# Reading the interface of a minibinder against a YdhG-like protein

A tryptophan near the C-terminus marked this binding site, offering a broad aromatic ring for side chains to rest against. It belonged to the target, a YdhG-like domain-containing protein from the Terrabacteria group.

Target sequence: MKEFEEFLAKIDDPDQQERTEEVLQWVKDKFPQLEPKIAWNQPMFTDHGTFIIGFSVSKKHLAVAPEAAGIEKFAEAAKEAGYDHTKQLIRIPWNKPVSFSLLEEIIRFNMEDKKDCETFWRK

Starting minibinder, 65 residues: SEKEKEDAVEELYHEAFETMLEHLKELQKIAEGLGISPKGMEKIMNAFFKVFMKEVKEQEWQIRQ

The two are predicted to dock like this:
């Protein structure tokens, strides 16, 4: 995955690197209309210039950034998948499986909710 | 210990990233209210990120000493 090679290379743990690449490639394959980019050193996907979903990595988790509206909408689903959340992030522990169905729901919600959005972030 | 330093650095960057996301959204709101163009808004966000991350890196150096 060429767009994110430098980001992925910085992940020290090879299992975490592989999982992160799997998730990023899955988004690209499932939603080819989204534009991948690095912004503020983080991998992100945008649609018509607006932020849809972003990712960050720590030693404890893969974090998913769906904006605060996405947190509000999906907090219960994240809890059911075994993830906690902050105001800005859903945190997927490395020792738990990635719920691709949750990621799909987040992306589809943001794409629809932001279809007329003209700014990078939600107002 | 080295483990305690590593944990502190991990926490620093996690909190910095979340704080940055919150402030980037506020910067967009302010710039929009002032009629700043989307290109000008991008410049503001990038400048904020650059300075903010420079300060976060300096804090990391202090932790690691």

Every statement about binding here came from a computed assessment of the interface, and the structures too were predicted rather than measured.

The binder's first helix ran from target K59, across strand residues Q42 and S56, to the terminal loop carrying that tryptophan, W121. Its second helix lay against another target tryptophan, W40. Each variant below carried one binder substitution and was compared with the running best, initially the starting design.

## Q28S

The predicted effect of Q28S, in helix 1, was negative. Binder Q28 had rested against target T119 and W121, hydrogen bonding to T119 and to the backbone of F120 and W121. Serine is also polar, but was probably too short to reach those partners. The variant could not be placed reliably, so its contacts remained unknown.

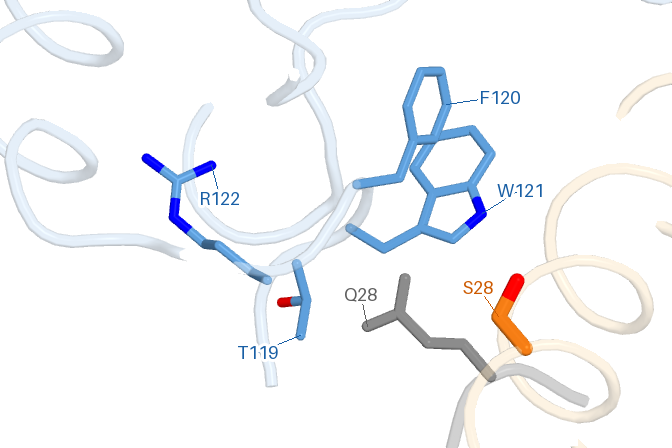
Q28S beside target T119, F120, W121 and R122, with the old side chain gray, the new one orange and target residues blue. Each close-up shows one of several predicted models, with close polar atoms joined by dashes; only those that persist from model to model count as bonds in the text.

## M45L

M45L, in helix 2, scored below the running best. The methionine had touched target W40 and W121, whereas leucine yielded no trustworthy arrangement of the complex. Both are hydrophobic, but branched leucine may have fitted less easily against the rings than flexible methionine.

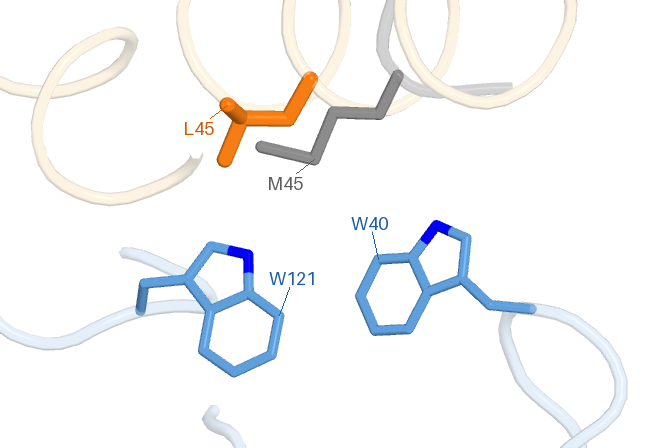
M45L with target W40 and W121.

## M45A

With M45A, predicted binding was essentially unchanged. Alanine kept the contact with target W40 and gave up W121, while binder H14 gained packing against target R91. Since so small a residue was tolerated, leucine's difficulty was more plausibly its shape than a shortage of hydrophobic surface.

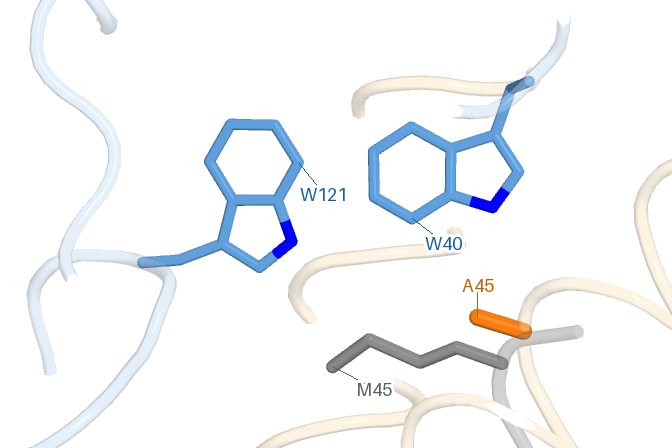
M45A next to target W40 and W121.

## Q28M

Q28M was predicted to diminish binding sharply. Methionine approaches glutamine in length but lacks the amide that had bonded to target T119 and the neighboring backbone. No dependable binding geometry emerged, though the result suggested that reach alone was insufficient here.

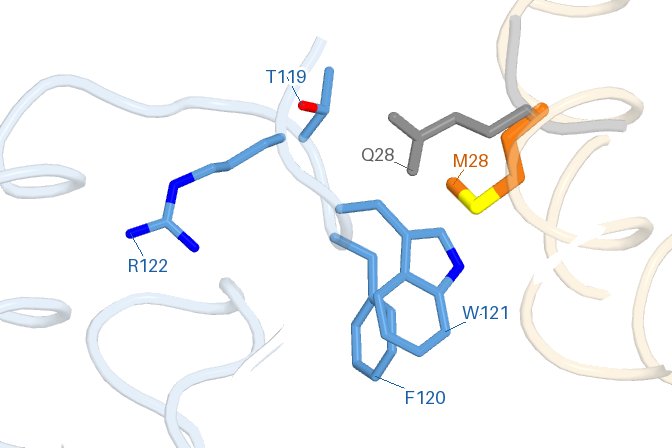
Q28M among target T119, F120, W121 and R122.

## L21V

L21V, midway along helix 1, was predicted to be harmless, though no gain. Leucine had contacted target Q88 and W121, and the shorter valine reached only Q88. Binder E10 also lost contacts with target S58 and K59. The contacts did not explain why these losses cost so little.

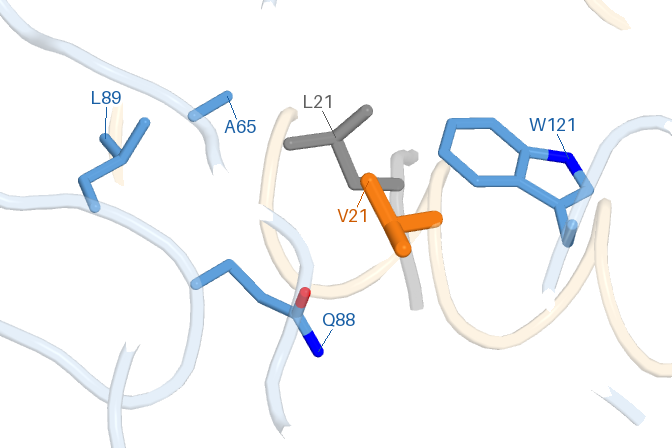
L21V with target A65, Q88, L89 and W121.

## E22G

E22G scored about level with the running best. In helix 1, the glutamate had only grazed target Q88, and glycine did likewise, so there was little interaction to lose. Glycine generally destabilizes helices, but no penalty was evident here.

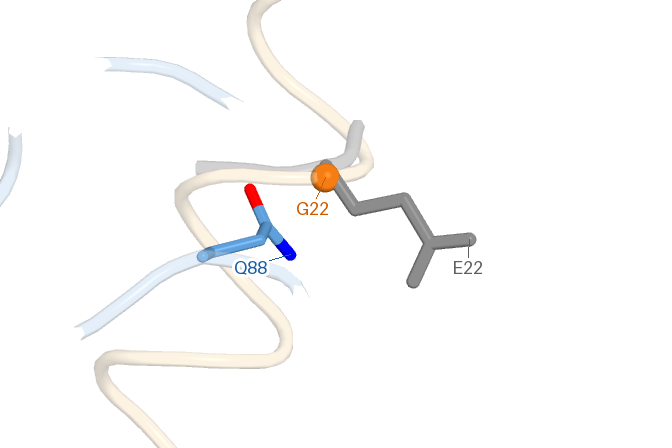
E22G near target Q88.

## Q28V

Predicted binding was greatly reduced by Q28V. Valine's short, nonpolar side chain could not reproduce glutamine's hydrogen bonds to the target's terminal loop, and its branching is also less suited to a helix. Either could have contributed, but the variant's placement was too uncertain to inspect.

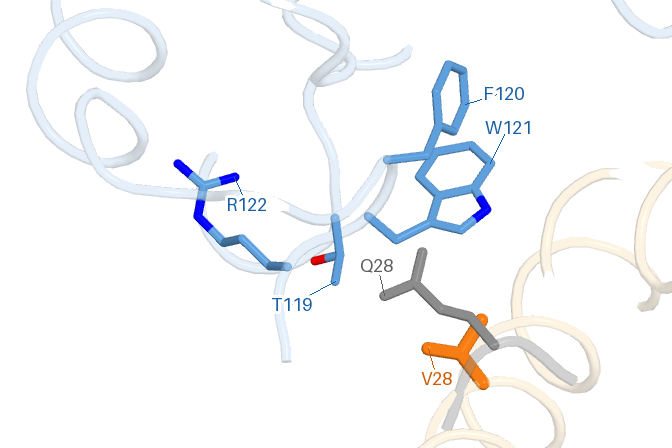
Q28V alongside target T119, F120, W121 and R122.

## E6Q

E6Q, early in helix 1, had a neutral predicted effect. The salt bridge to target K59 disappeared and the binder shifted, with Q6 bonding to the backbone of target K10 and touching target D12. Binder E10 lost its hold on target S58 and K59, but binder D7 paired with K59 and binder E11 contacted both. These neighbors apparently compensated.

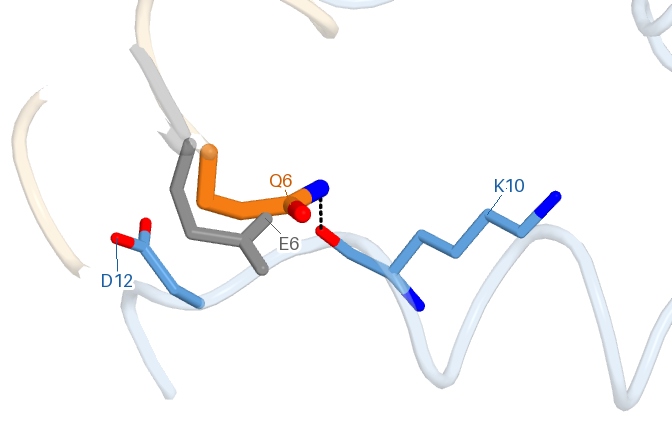
E6Q with target K10 and D12, the old binder superimposed on the new pose.

## K25Q

K25Q, in helix 1, scored far above the starting design and became the running best. Lysine had formed a salt bridge with target E67. Glutamine exchanged it for a hydrogen bond to target Q88 while still lying against W121. A neutral amide is cheaper to withdraw from water than a charged amine, which may have made it the better occupant of this spot beside the ring.

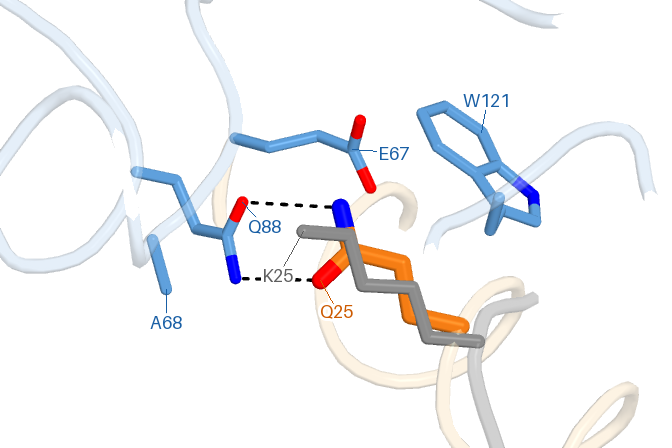
K25Q with target E67, A68, Q88 and W121.

## Q28M on the K25Q background

Repeated with K25Q in place, Q28M had a strongly negative predicted effect. Methionine merely brushed target R122 and K123, and glutamine's bonds to T119, F120 and W121 were gone. The binder shifted, rearranging even the distant contacts around target K59. This supported the inference that binder Q28 held helix 1 in register.

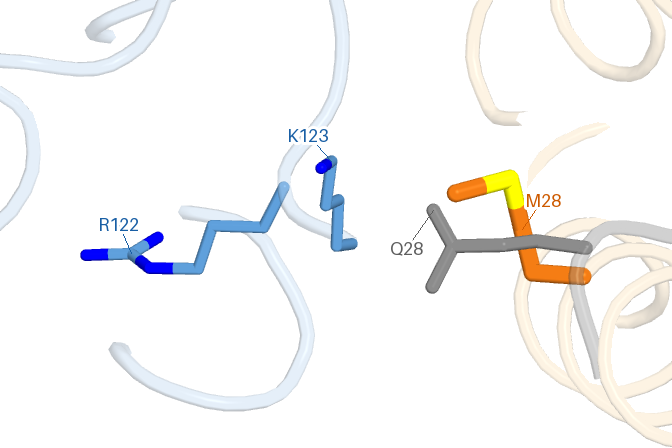
Q28M with target R122 and K123, the old binder overlaid on the new pose.

## E6K

The charge reversal E6K was predicted to be harmful. Lysine found a salt bridge with target D12, but it also placed a positive charge near target K59, the glutamate's former partner. Binder E10 lost packing against target S58 as well. Because neutral glutamine had been tolerated earlier, repulsion seemed a likelier cause than the missing K59 bridge.

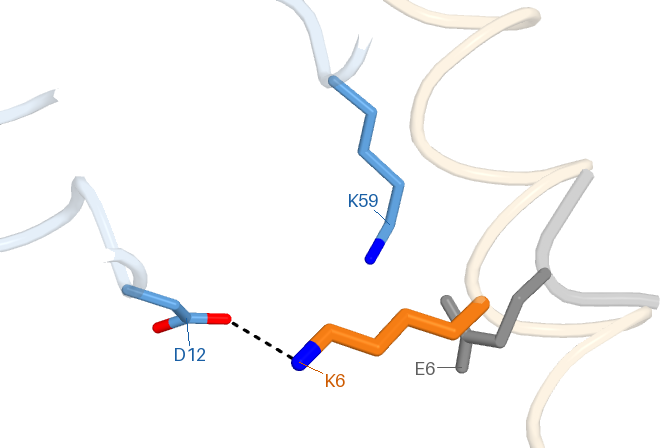
E6K near target D12 and K59.

## Q25N

Q25N scored far below the running best. Asparagine, one methylene shorter than glutamine, still touched target W121 but no longer bonded to Q88. Farther along the helix, binder H14 lost its hydrogen bond to target R91. A neutral amide therefore seemed to need glutamine's reach to be useful here.

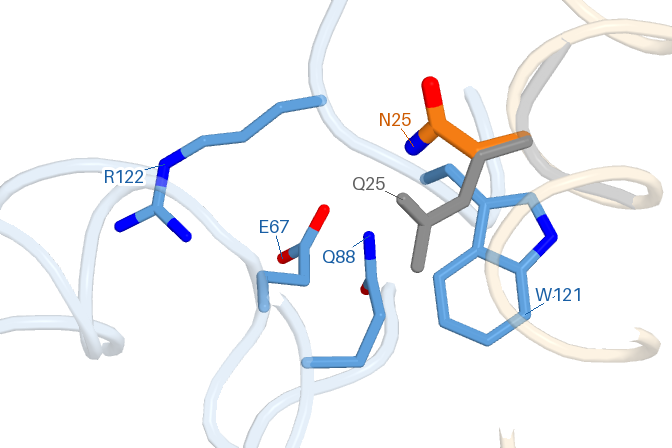
Q25N with target E67, Q88, W121 and R122.

## E42M

E42M, in helix 2, was predicted to boost binding and joined K25Q in the running best. The glutamate had made no persistent target contact, whereas methionine settled against target W40 and F120. Binder M41 also gained contact with target T119, and binder M45 regained W121. A flexible hydrophobic chain probably suited this aromatic patch better than a carboxylate that preferred water.

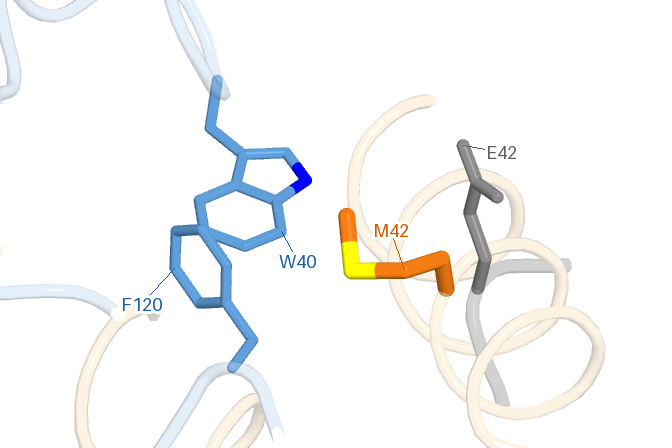
E42M beside target W40 and F120.

## Q28R

Q28R was predicted to be very harmful. The model gave no reliable placement, leaving the new contacts unknown. Arginine can donate hydrogen bonds, but it is longer, charged and unable to accept them as glutamine does. Like serine, methionine and valine, it presumably could not match the amide's fit to target T119 and the adjacent backbone.

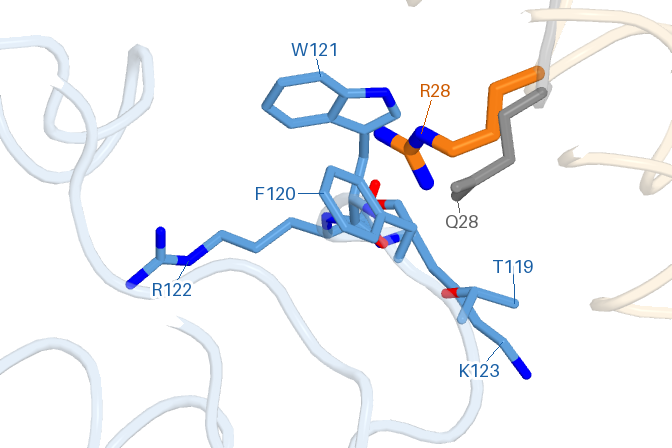
Q28R with target T119, F120, W121, R122 and K123, the variant superimposed on the earlier design's pose.

## F49L

F49L, in helix 2, reduced predicted binding. Phenylalanine had covered target W40 and N41, while leucine retained only W40. The binder shifted, and its E6 and E10 lost contacts around target K59. Binder D7 moved against K59, and binder K3 paired with target D12 while approaching K59's like charge. The broader aromatic side chain may have helped steady the whole binder.

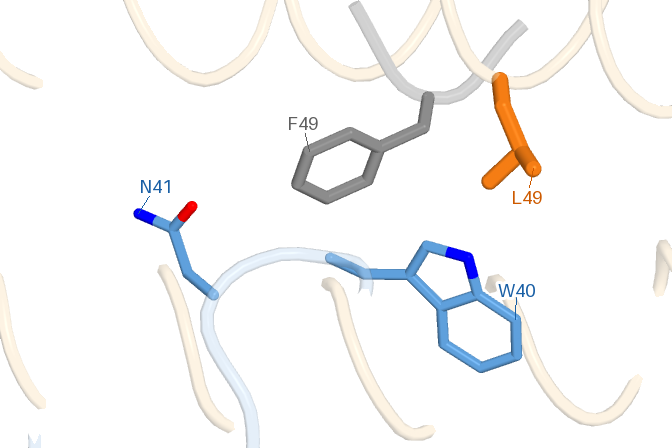
F49L with target W40 and N41.

## E22N

E22N left predicted binding about where it was. In the running best, binder E22 leaned on target Q88, and asparagine preserved that contact while adding a hydrogen bond. The bond brought no clear benefit, perhaps because it only replaced one to water, and the substitution was not kept.

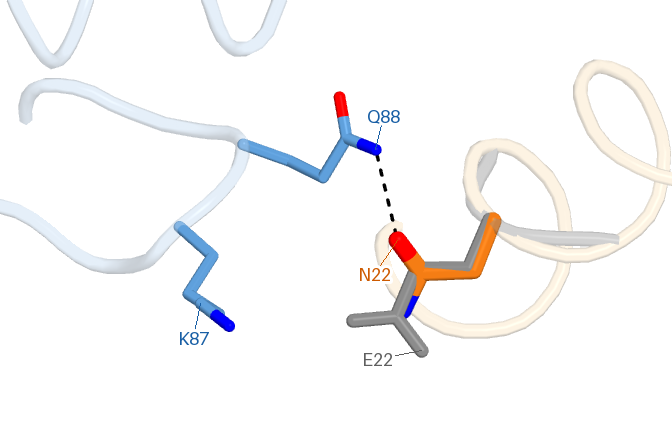
E22N near target K87 and Q88.

## E10D

Predicted binding was improved by E10D, in helix 1, and the substitution was kept. Aspartate lost glutamate's hydrogen bond to target S58 but still touched S58 and K59 and bonded to the K59 backbone. Binder D7 gained a salt bridge with K59, and binder H14 gained packing and a hydrogen bond with target H61, although binder E18 released the backbone of target Q88. The shorter acid may have let its neighbors sit closer to the target.

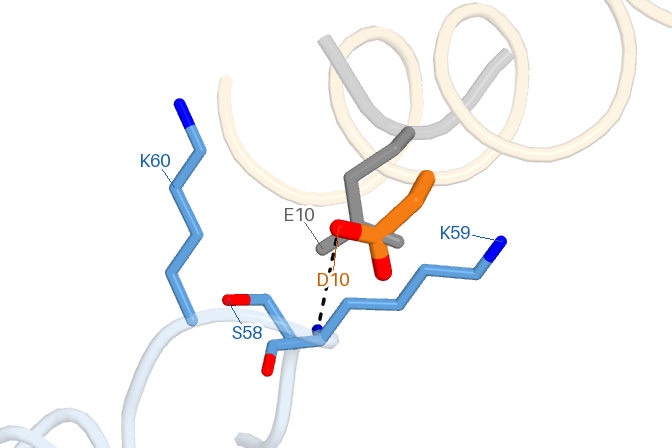
E10D with target S58, K59 and K60.

## E10D+K25Q+E42M

The best design overall combined E10D+K25Q+E42M. Its predicted binding was far better than that of the start, and its interface was modelled with confidence.

Final sequence: SEKEKEDAVDELYHEAFETMLEHLQELQKIAEGLGISPKGMMKIMNAFFKVFMKEVKEQEWQIRQ

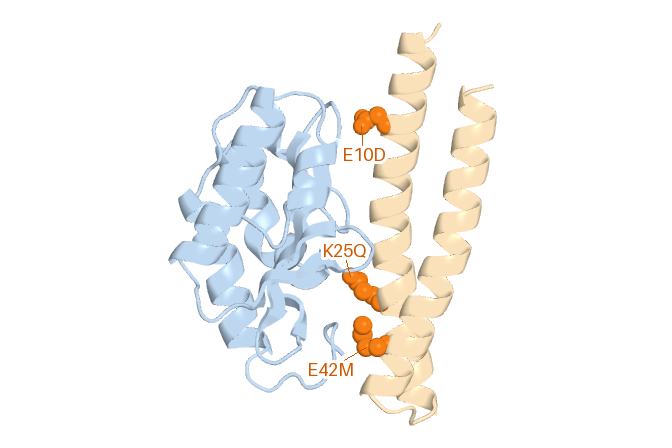
The whole final complex, with the target pale blue, the binder pale orange and the side chains of E10D+K25Q+E42M as orange spheres.

## What this target wants from a binder

The predictions most strongly favored glutamine at binder positions 25 and 28, the first reaching target Q88 and the second engaging T119 and the backbone of F120 and W121. Around the target's aromatic residues they favored hydrophobic cover, particularly methionine at 42 and phenylalanine at 49. Binder M20 and L24 shared that surface, and F17 lay against the target's strands, though none of these was varied.

Near target S58 and K59, the predictions preferred a short acid at binder position 10, accompanied by contacts from binder D7 and H14. They tolerated glutamine at 6, valine at 21, glycine or asparagine at 22, and alanine at 45. They disfavored a positive charge at 6, lysine or asparagine at 25, leucine at 45 or 49, and every replacement tried at 28.